Replacements at the interface of a minibinder with a PcfJ-like protein

A loop cysteine lay at the heart of the site on the target, a PcfJ-like protein from Flavobacterium, and its backbone was hydrogen-bonded to that of a 73-residue minibinder. All structures and binding effects described here were computed, not measured.

Target sequence: MRHEILKEQQLYTKQKKPFFGLSFSNENLTISLLENVQEFMEEGDTLNHCIFTNEYFKRKDSLIFSARIDNIPIETIEVSLSKMKIVQCRGLKNKNSKHHKMILNLMQKNLYQVCSRMKKNKNETV

Starting binder: MDDDDFFNPENMELNEILRRVRRNLRQFRSVRDLRRYFRRLEREHPEFAEALSRHFLFYRDLYREEFGSDFED

Computed backbone of the complex, before any changes:
Amino acid sequence: MRHEILKEQQLYTKQKKPFFGLSFSNENLTISLLENVQEFMEEGDTLNHCIFTNEYFKRKDSLIFSARIDNIPIETIEVSLSKMKIVQCRGLKNKNSKHHKMILNLMQKNLYQVCSRMKKNKNETV
Amino acid sequence: MDDDDFFNPENMELNEILRRVRRNLRQFRSVRDLRRYFRRLEREHPEFAEALSRHFLFYRDLYREEFGSDFED
């Protein structure tokens, strides 16, 4: 059999659909959830880090966001669902960009939305 | 610290190998050709063999989506 990407996408969607649509913006900075497995490949390729190689899309405890300036990825963010904390925020070649603190602040301010989706939001529209 | 960083020197080597495969998918003549290449990578990098075997499935699917040809012959 093949369709491995499709099978992984189905598993990812089953696990993470309550969080789909999460996006946070401040001026030209946008932080949005990675919603498909191919985005993990593209994010890792663009920023030259191991988000896809280490199979972060399979990690049930990890929510992965892309921080973009003018729609250009500049850092990738990992949030731990069990800890409800930002556990990694890294850019090109696993280094911090000049926007690092602004990205952390925006993500931190919006962690409550992640928590809400985990507990309550499953029934509001679904 | 104690988690898997997005950066791990060992995994960055694997990551670069896989990025090269992705960027050169067009150069493979078939899924079988791609599989032979992954088998060679597994021999050359036994420390990555299991991960290469798992990742082959994603690159096989990408190859077929883009070129619409055979898969595992």

That cysteine, Cys50, paired with Phe6 in the binder's N-terminal loop. Binder helix 1 ran past target Asp45, Asn48 and Thr53, while helix 3 covered target Phe52 and the target's N-terminal segment. Each variant was made from the best design so far, the incumbent, and compared with it.

1. F6N, L18G and R23E came together. Binder Phe6 had nestled among target His49, Tyr56 and Gln88, Leu18 had grazed target Thr53, and Arg23 had paired with target Asp45. Put simply, the replacements weakened predicted binding and were dropped. No reliable pose emerged, so lost aromatic packing, a helix loosened by glycine and charge repulsion all remained possible causes.

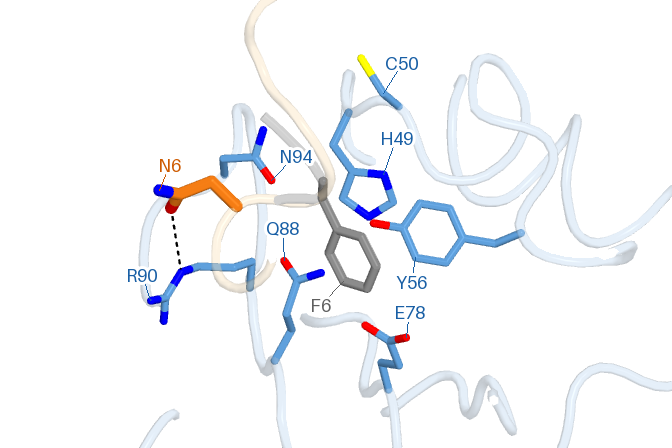
F6N is shown with the old side chain gray, the new one orange, and target residues including His49, Tyr56 and Gln88 blue. Each close-up shows one of several predicted models, with close polar atoms joined by dashes; the text goes by what most predictions agree on, which may be fewer bonds.

2. M12L, Y59I and D61R altered binder residues that had touched, respectively, target Asn48 and Cys50, target Met41, and the backbone of target Glu4 and Ile5. This sequence was predicted to bind more loosely and was discarded. Its placement was uncertain; arginine may have been a poor substitute for the backbone-binding aspartate, but no replacement was isolated.

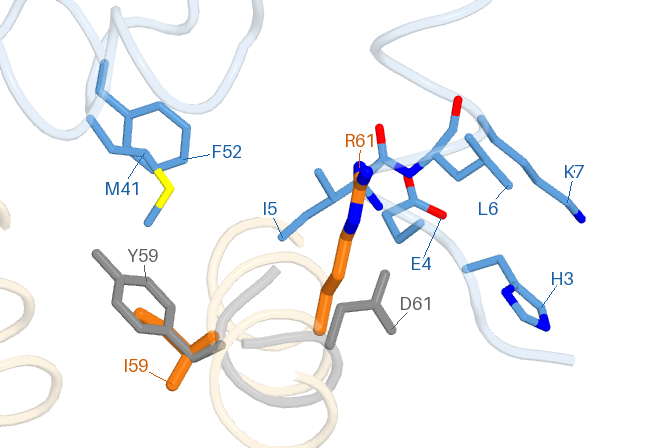
D61R and Y59I are laid onto the earlier pose, near target Glu4, Ile5, Met41 and Phe52.

3. D3P changed a binder loop residue with no steady target contact. The predicted affinity was probably indistinguishable from that of the incumbent, which stayed. Proline only brushed target Tyr56 and Arg59, and a new salt bridge from binder Arg22 to target Asp45 brought no evident benefit.

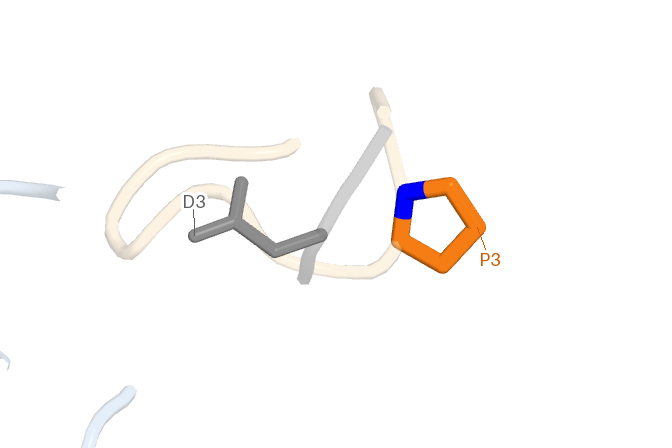
D3P is shown with the old binder laid onto the new pose.

4. L14F enlarged a helix 1 side chain that rested on target Thr53. The binder was predicted to stick about as before, and leucine stayed. The ring found only the same threonine, suggesting that extra bulk had nothing more to cover.

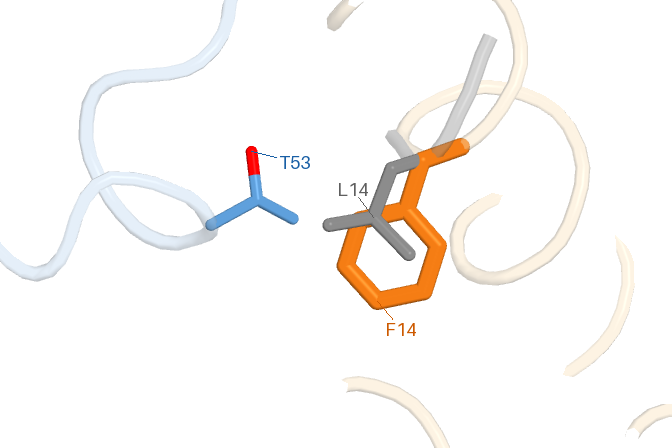
L14F is shown beside target Thr53.

5. D4A removed a binder loop carboxylate that had formed a salt bridge with target Arg59, while its backbone bonded to target Tyr56 and Gln88. Computed tightness was essentially unchanged, and the incumbent stood. Alanine merely skimmed Gln88, so those polar contacts apparently contributed little net binding.

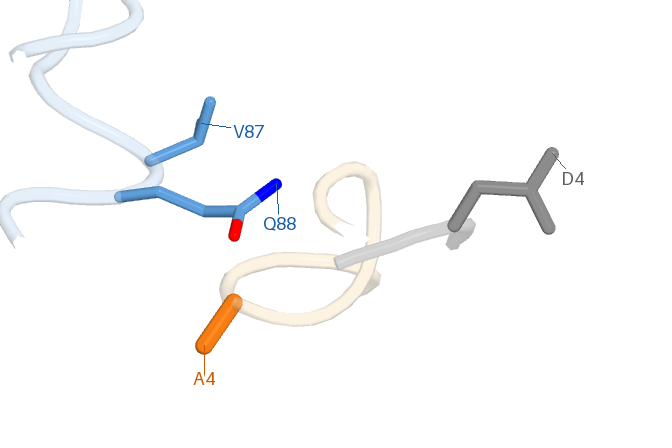
D4A is shown near target Val87 and Gln88, with the old binder laid onto the new pose.

6. N11I replaced a helix 1 asparagine that had hydrogen-bonded to target Asn54. The prediction was for probably tighter binding, and this variant became the incumbent. Isoleucine lay across target Cys50, Thr53 and Asn54, and binder Phe7 gained target His49. Broader nonpolar packing seemed to outweigh the lost hydrogen bond.

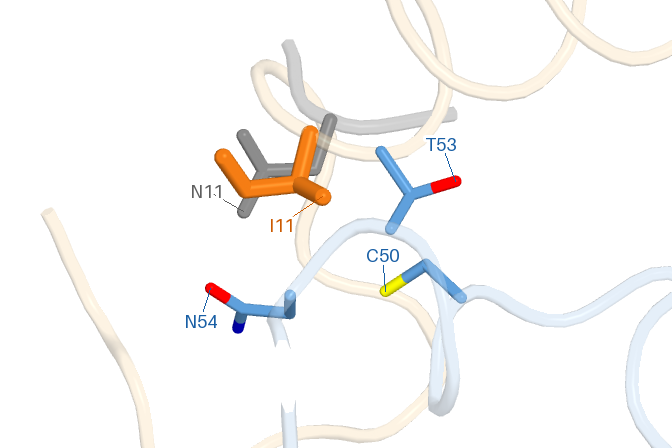
N11I is shown with target Cys50, Thr53 and Asn54.

7. N15H changed a helix 1 residue bonded to target Thr53 and the backbone of target His49. In short, the modelled grip stayed about the same, and the variant was not kept. Histidine bonded to target Asn48 and Thr53 and leaned on His49, apparently an even trade.

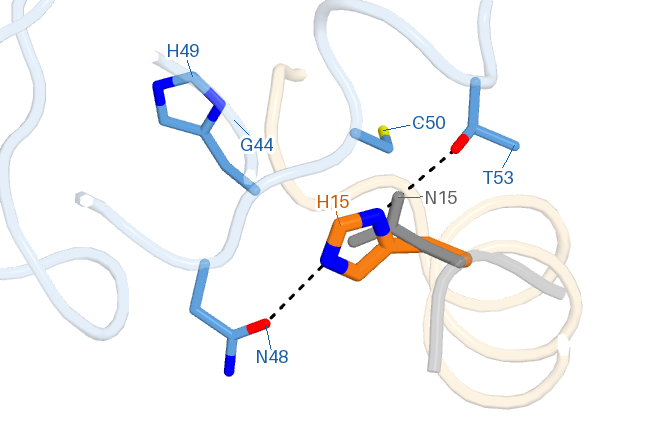
N15H is shown with target Asn48, His49, Cys50 and Thr53.

8. N15H returned alongside R22Y, which replaced a helix 1 arginine lying against target Met41. The sequence containing both was predicted to bind more tightly and took over. Binder Tyr22 covered target Met41 and Asp45, His15 bonded to target Asn48 and the His49 backbone, and binder Tyr59 reached target Phe52. Since histidine alone had been neutral, the tyrosine's broad ring probably helped, by itself or in concert with it.

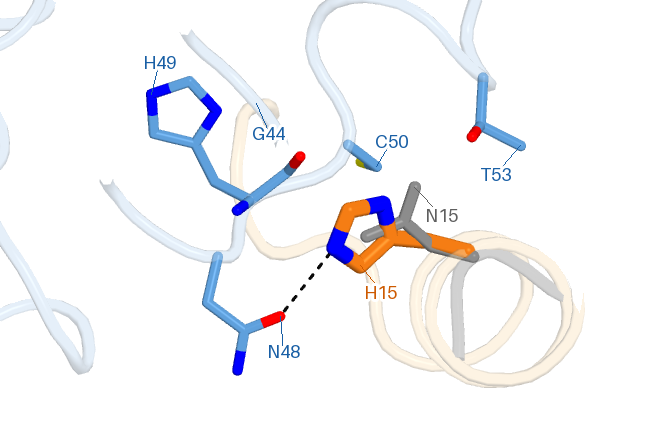
N15H is shown among target Gly44, Asn48, His49, Cys50 and Thr53.

9. D5S changed a binder loop residue whose backbone now bonded to target Tyr56. Predicted binding was probably no different, so the incumbent remained. Serine made only glancing contacts, including target Tyr56 and Gln88, which suggested that the bond was dispensable.

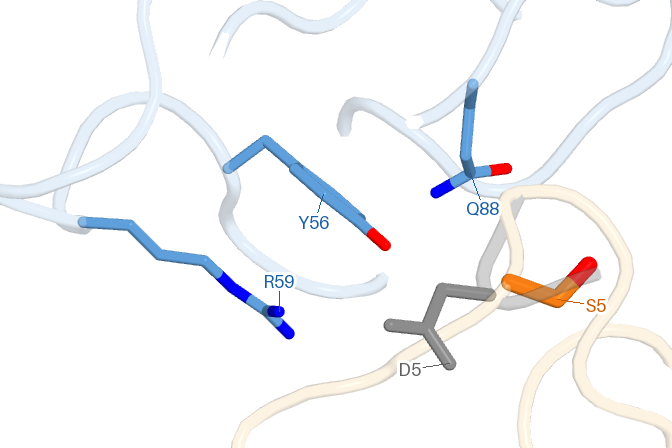
D5S is shown near target Tyr56, Arg59 and Gln88.

10. E16Q neutralized a helix 1 glutamate hydrogen-bonded to target Asn48. Put simply, it made the modelled binder stick more tightly, and it was carried forward. Glutamine kept the same partner, so the contacts did not explain the gain. Removing negative charge near target Asp45 was one possibility.

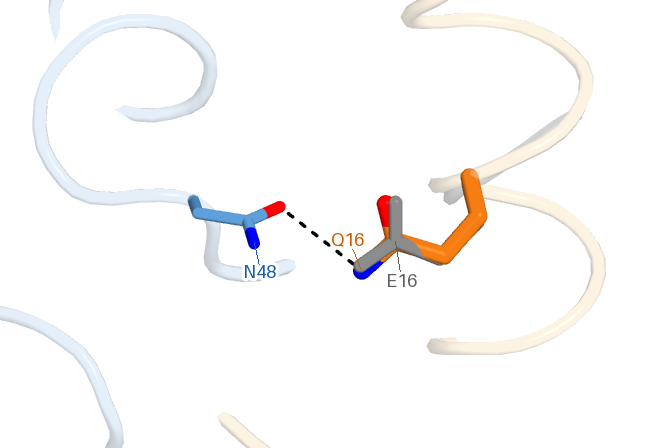
E16Q is shown beside target Asn48.

11. I11N and E65R changed the binder isoleucine spanning target Cys50, Thr53 and Asn54, and a helix 3 glutamate without a steady partner. This sequence bound more loosely in the prediction and was set aside. Binder Arg65 gained a hydrogen bond to target Gln38, but Asn11 reached only target Asn54. Given variant 6, the lost packing was the likelier cause.

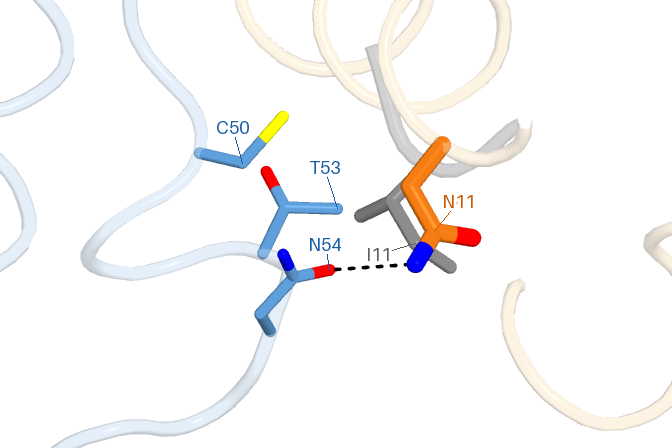
I11N is shown with target Cys50, Thr53 and Asn54.

12. F6N and I11V replaced the binder ring held among target His49, Tyr56, Thr76, Glu78, Gln88 and Arg90, and shortened the isoleucine over target Cys50. Predicted binding was far looser than the incumbent's, and neither was kept. Binder Asn6 retained only target Tyr56 and Gln88, losing the backbone pairing with Cys50, while Val11 lost target Asn54. Binder Phe7 took up some vacated contacts, evidently without compensating. Losing the ring probably dominated, although valine's share was not separated.

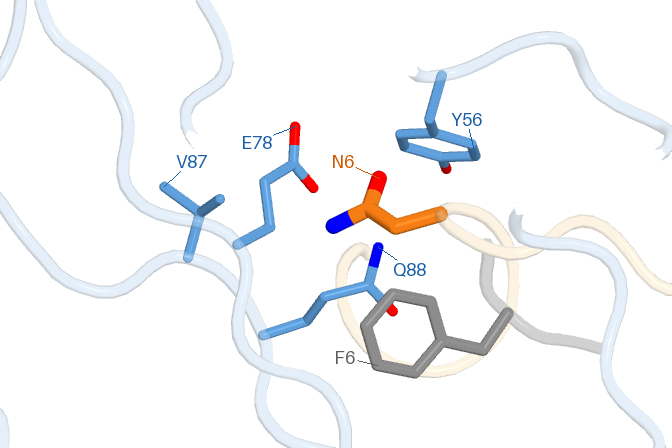
F6N is shown near target Tyr56, Glu78 and Gln88, with the old binder laid onto the new pose.

13. L62Q replaced a helix 3 leucine that only grazed target Ile5, Gln38 and Met41. The binder was expected to hold much as before, and leucine stayed. Glutamine hydrogen-bonded to Gln38, perhaps gaining no more than it gave up in bonds to water.

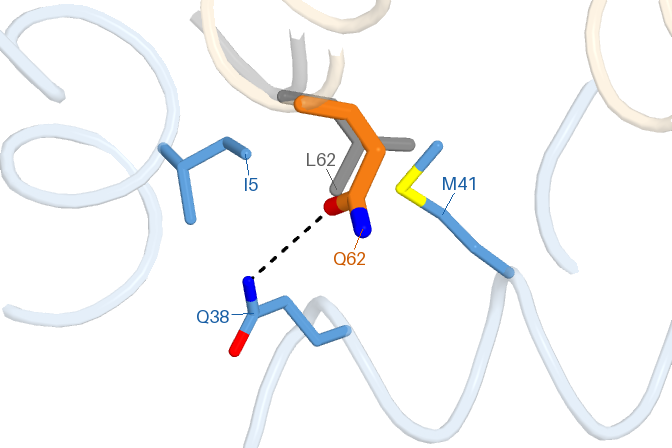
L62Q is shown with target Ile5, Gln38 and Met41.

14. H15N removed the binder imidazole lying against target Asn48, His49, Cys50 and Thr53. The sequence containing it was computed to bind more loosely, so histidine stayed. Asparagine bonded to Thr53 and the His49 backbone but lost Asn48, and binder Phe7 and Met12 each shed a contact. Histidine's value thus seemed to depend on its neighbours, which now included binder Gln16 and Tyr22.

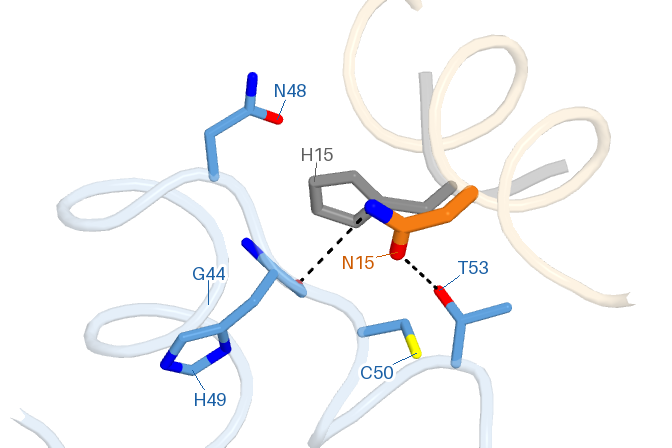
H15N is shown with target Asn48, His49, Cys50 and Thr53.

15. I11L moved the branch point of the binder side chain covering target Cys50, Thr53 and Asn54. The modelled complex was probably looser, and the incumbent held. Leucine touched only Asn54, and binder Met12 lost target His49. Shape, beyond hydrophobicity alone, appeared to matter here.

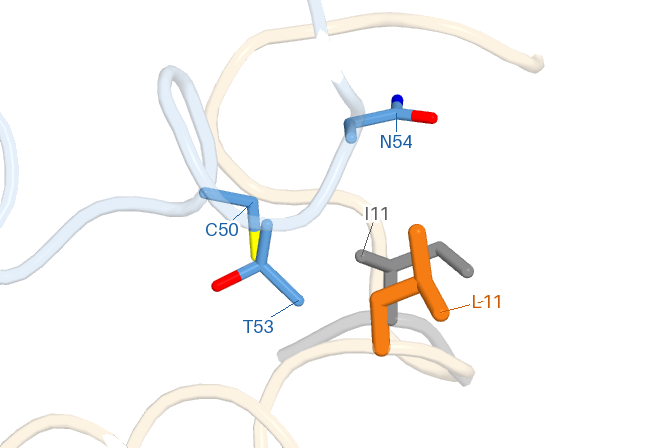
I11L is shown with target Cys50, Thr53 and Asn54.

16. D3Q, D5S and E65Q removed three binder carboxylates. Asp3 had brushed target Gln88, Asp5 had by now engaged target Tyr56 and Arg59, and Glu65 had lacked a steady partner. Together they tightened predicted binding and were adopted. Binder Gln65 bonded to target Gln38, while Gln3 and Ser5 made little or no contact. That bond, or less negative charge facing an acid-rich site, may have helped; D5S alone had earlier been neutral, and no single replacement could be credited.

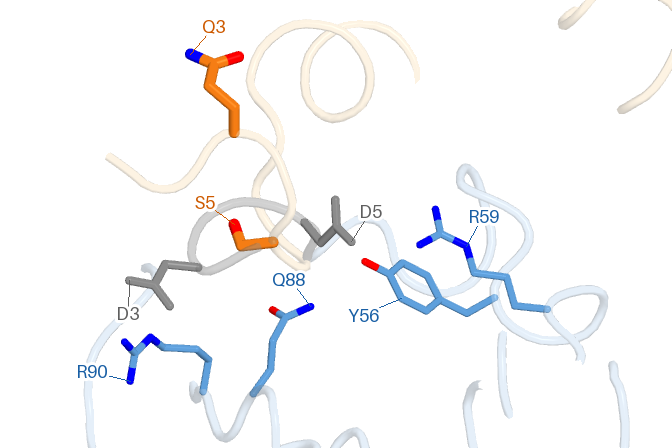
D5S and D3Q are shown near target Tyr56, Arg59, Gln88 and Arg90.

17. H15Y put a larger ring where the binder's histidine had bonded to target Asn48 and the His49 backbone. This sequence was predicted to bind far more loosely and was dropped. Tyrosine reached the backbone of target Gly44 but lost the His49 bond. Binder Gln16 also lost its bond to Asn48, and Arg19 its bond to the target Asp45 backbone, suggesting that the longer side chain crowded this network.

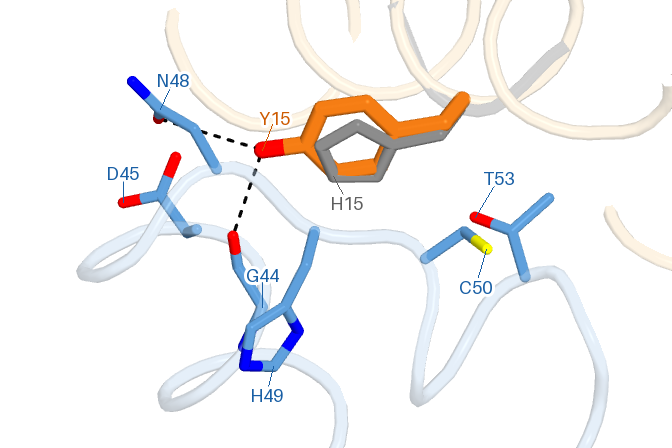
H15Y is shown with target Gly44, Asp45, Asn48 and His49.

18. L52I, F58L and Q65M all fell in binder helix 3. Leu52 had made no steady contact, Phe58 had sat among target Glu4, Ile5, Glu8, Phe52 and Phe57, and Gln65 had bonded to target Gln38. The prediction was probably indistinguishable from the incumbent's, and nothing was adopted. Binder Ile52 stayed clear of the target, Leu58 lost target Glu8 and Phe57, and Met65 settled against target Ile5. Gains and losses may have cancelled, or each may have been small.

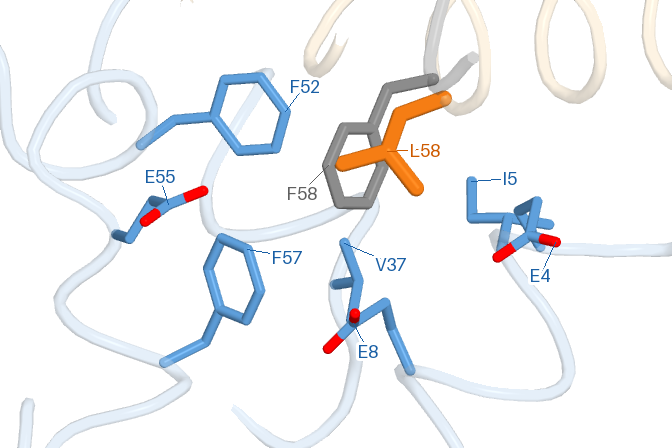
F58L is shown among target Glu4, Ile5, Glu8, Phe52 and Phe57.

The best design overall was variant 16, carrying D3Q, D5S, N11I, N15H, E16Q, R22Y and E65Q. It was predicted to bind far better than the start, with a confidently modelled interface.

Final binder: MDQDSFFNPEIMELHQILRRVYRNLRQFRSVRDLRRYFRRLEREHPEFAEALSRHFLFYRDLYRQEFGSDFED

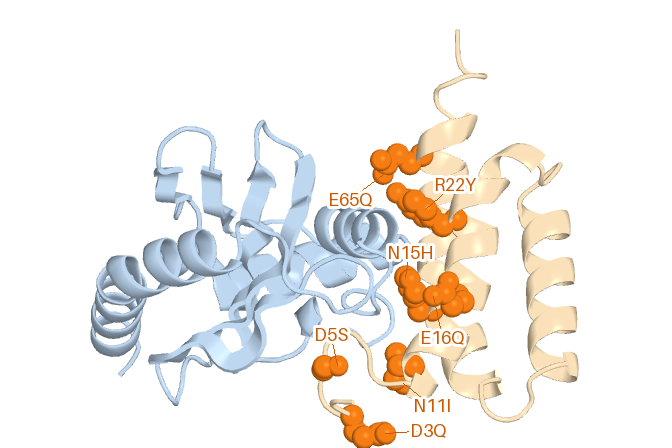
The final complex is shown with the target pale blue, the binder pale orange, and side chains that differ from the start as orange spheres.

The predictions favored a binder fitted closely around the target loop from Asn48 to Asn54. On the binder, that meant phenylalanine at 6, β-branched isoleucine at 11, histidine at 15 and neutral glutamine at 16, with tyrosine at 22 over target Met41. Binder Arg19 and Arg23 faced target Asp45, and binder Asp61 held the target's N-terminal backbone, though none was tested alone. Binder positions 3 to 5, 14 and 62 tolerated what was tried. The predictions disfavored leucine or asparagine at 11, tyrosine at 15, asparagine there once its neighbours had changed, and both combinations that removed binder Phe6.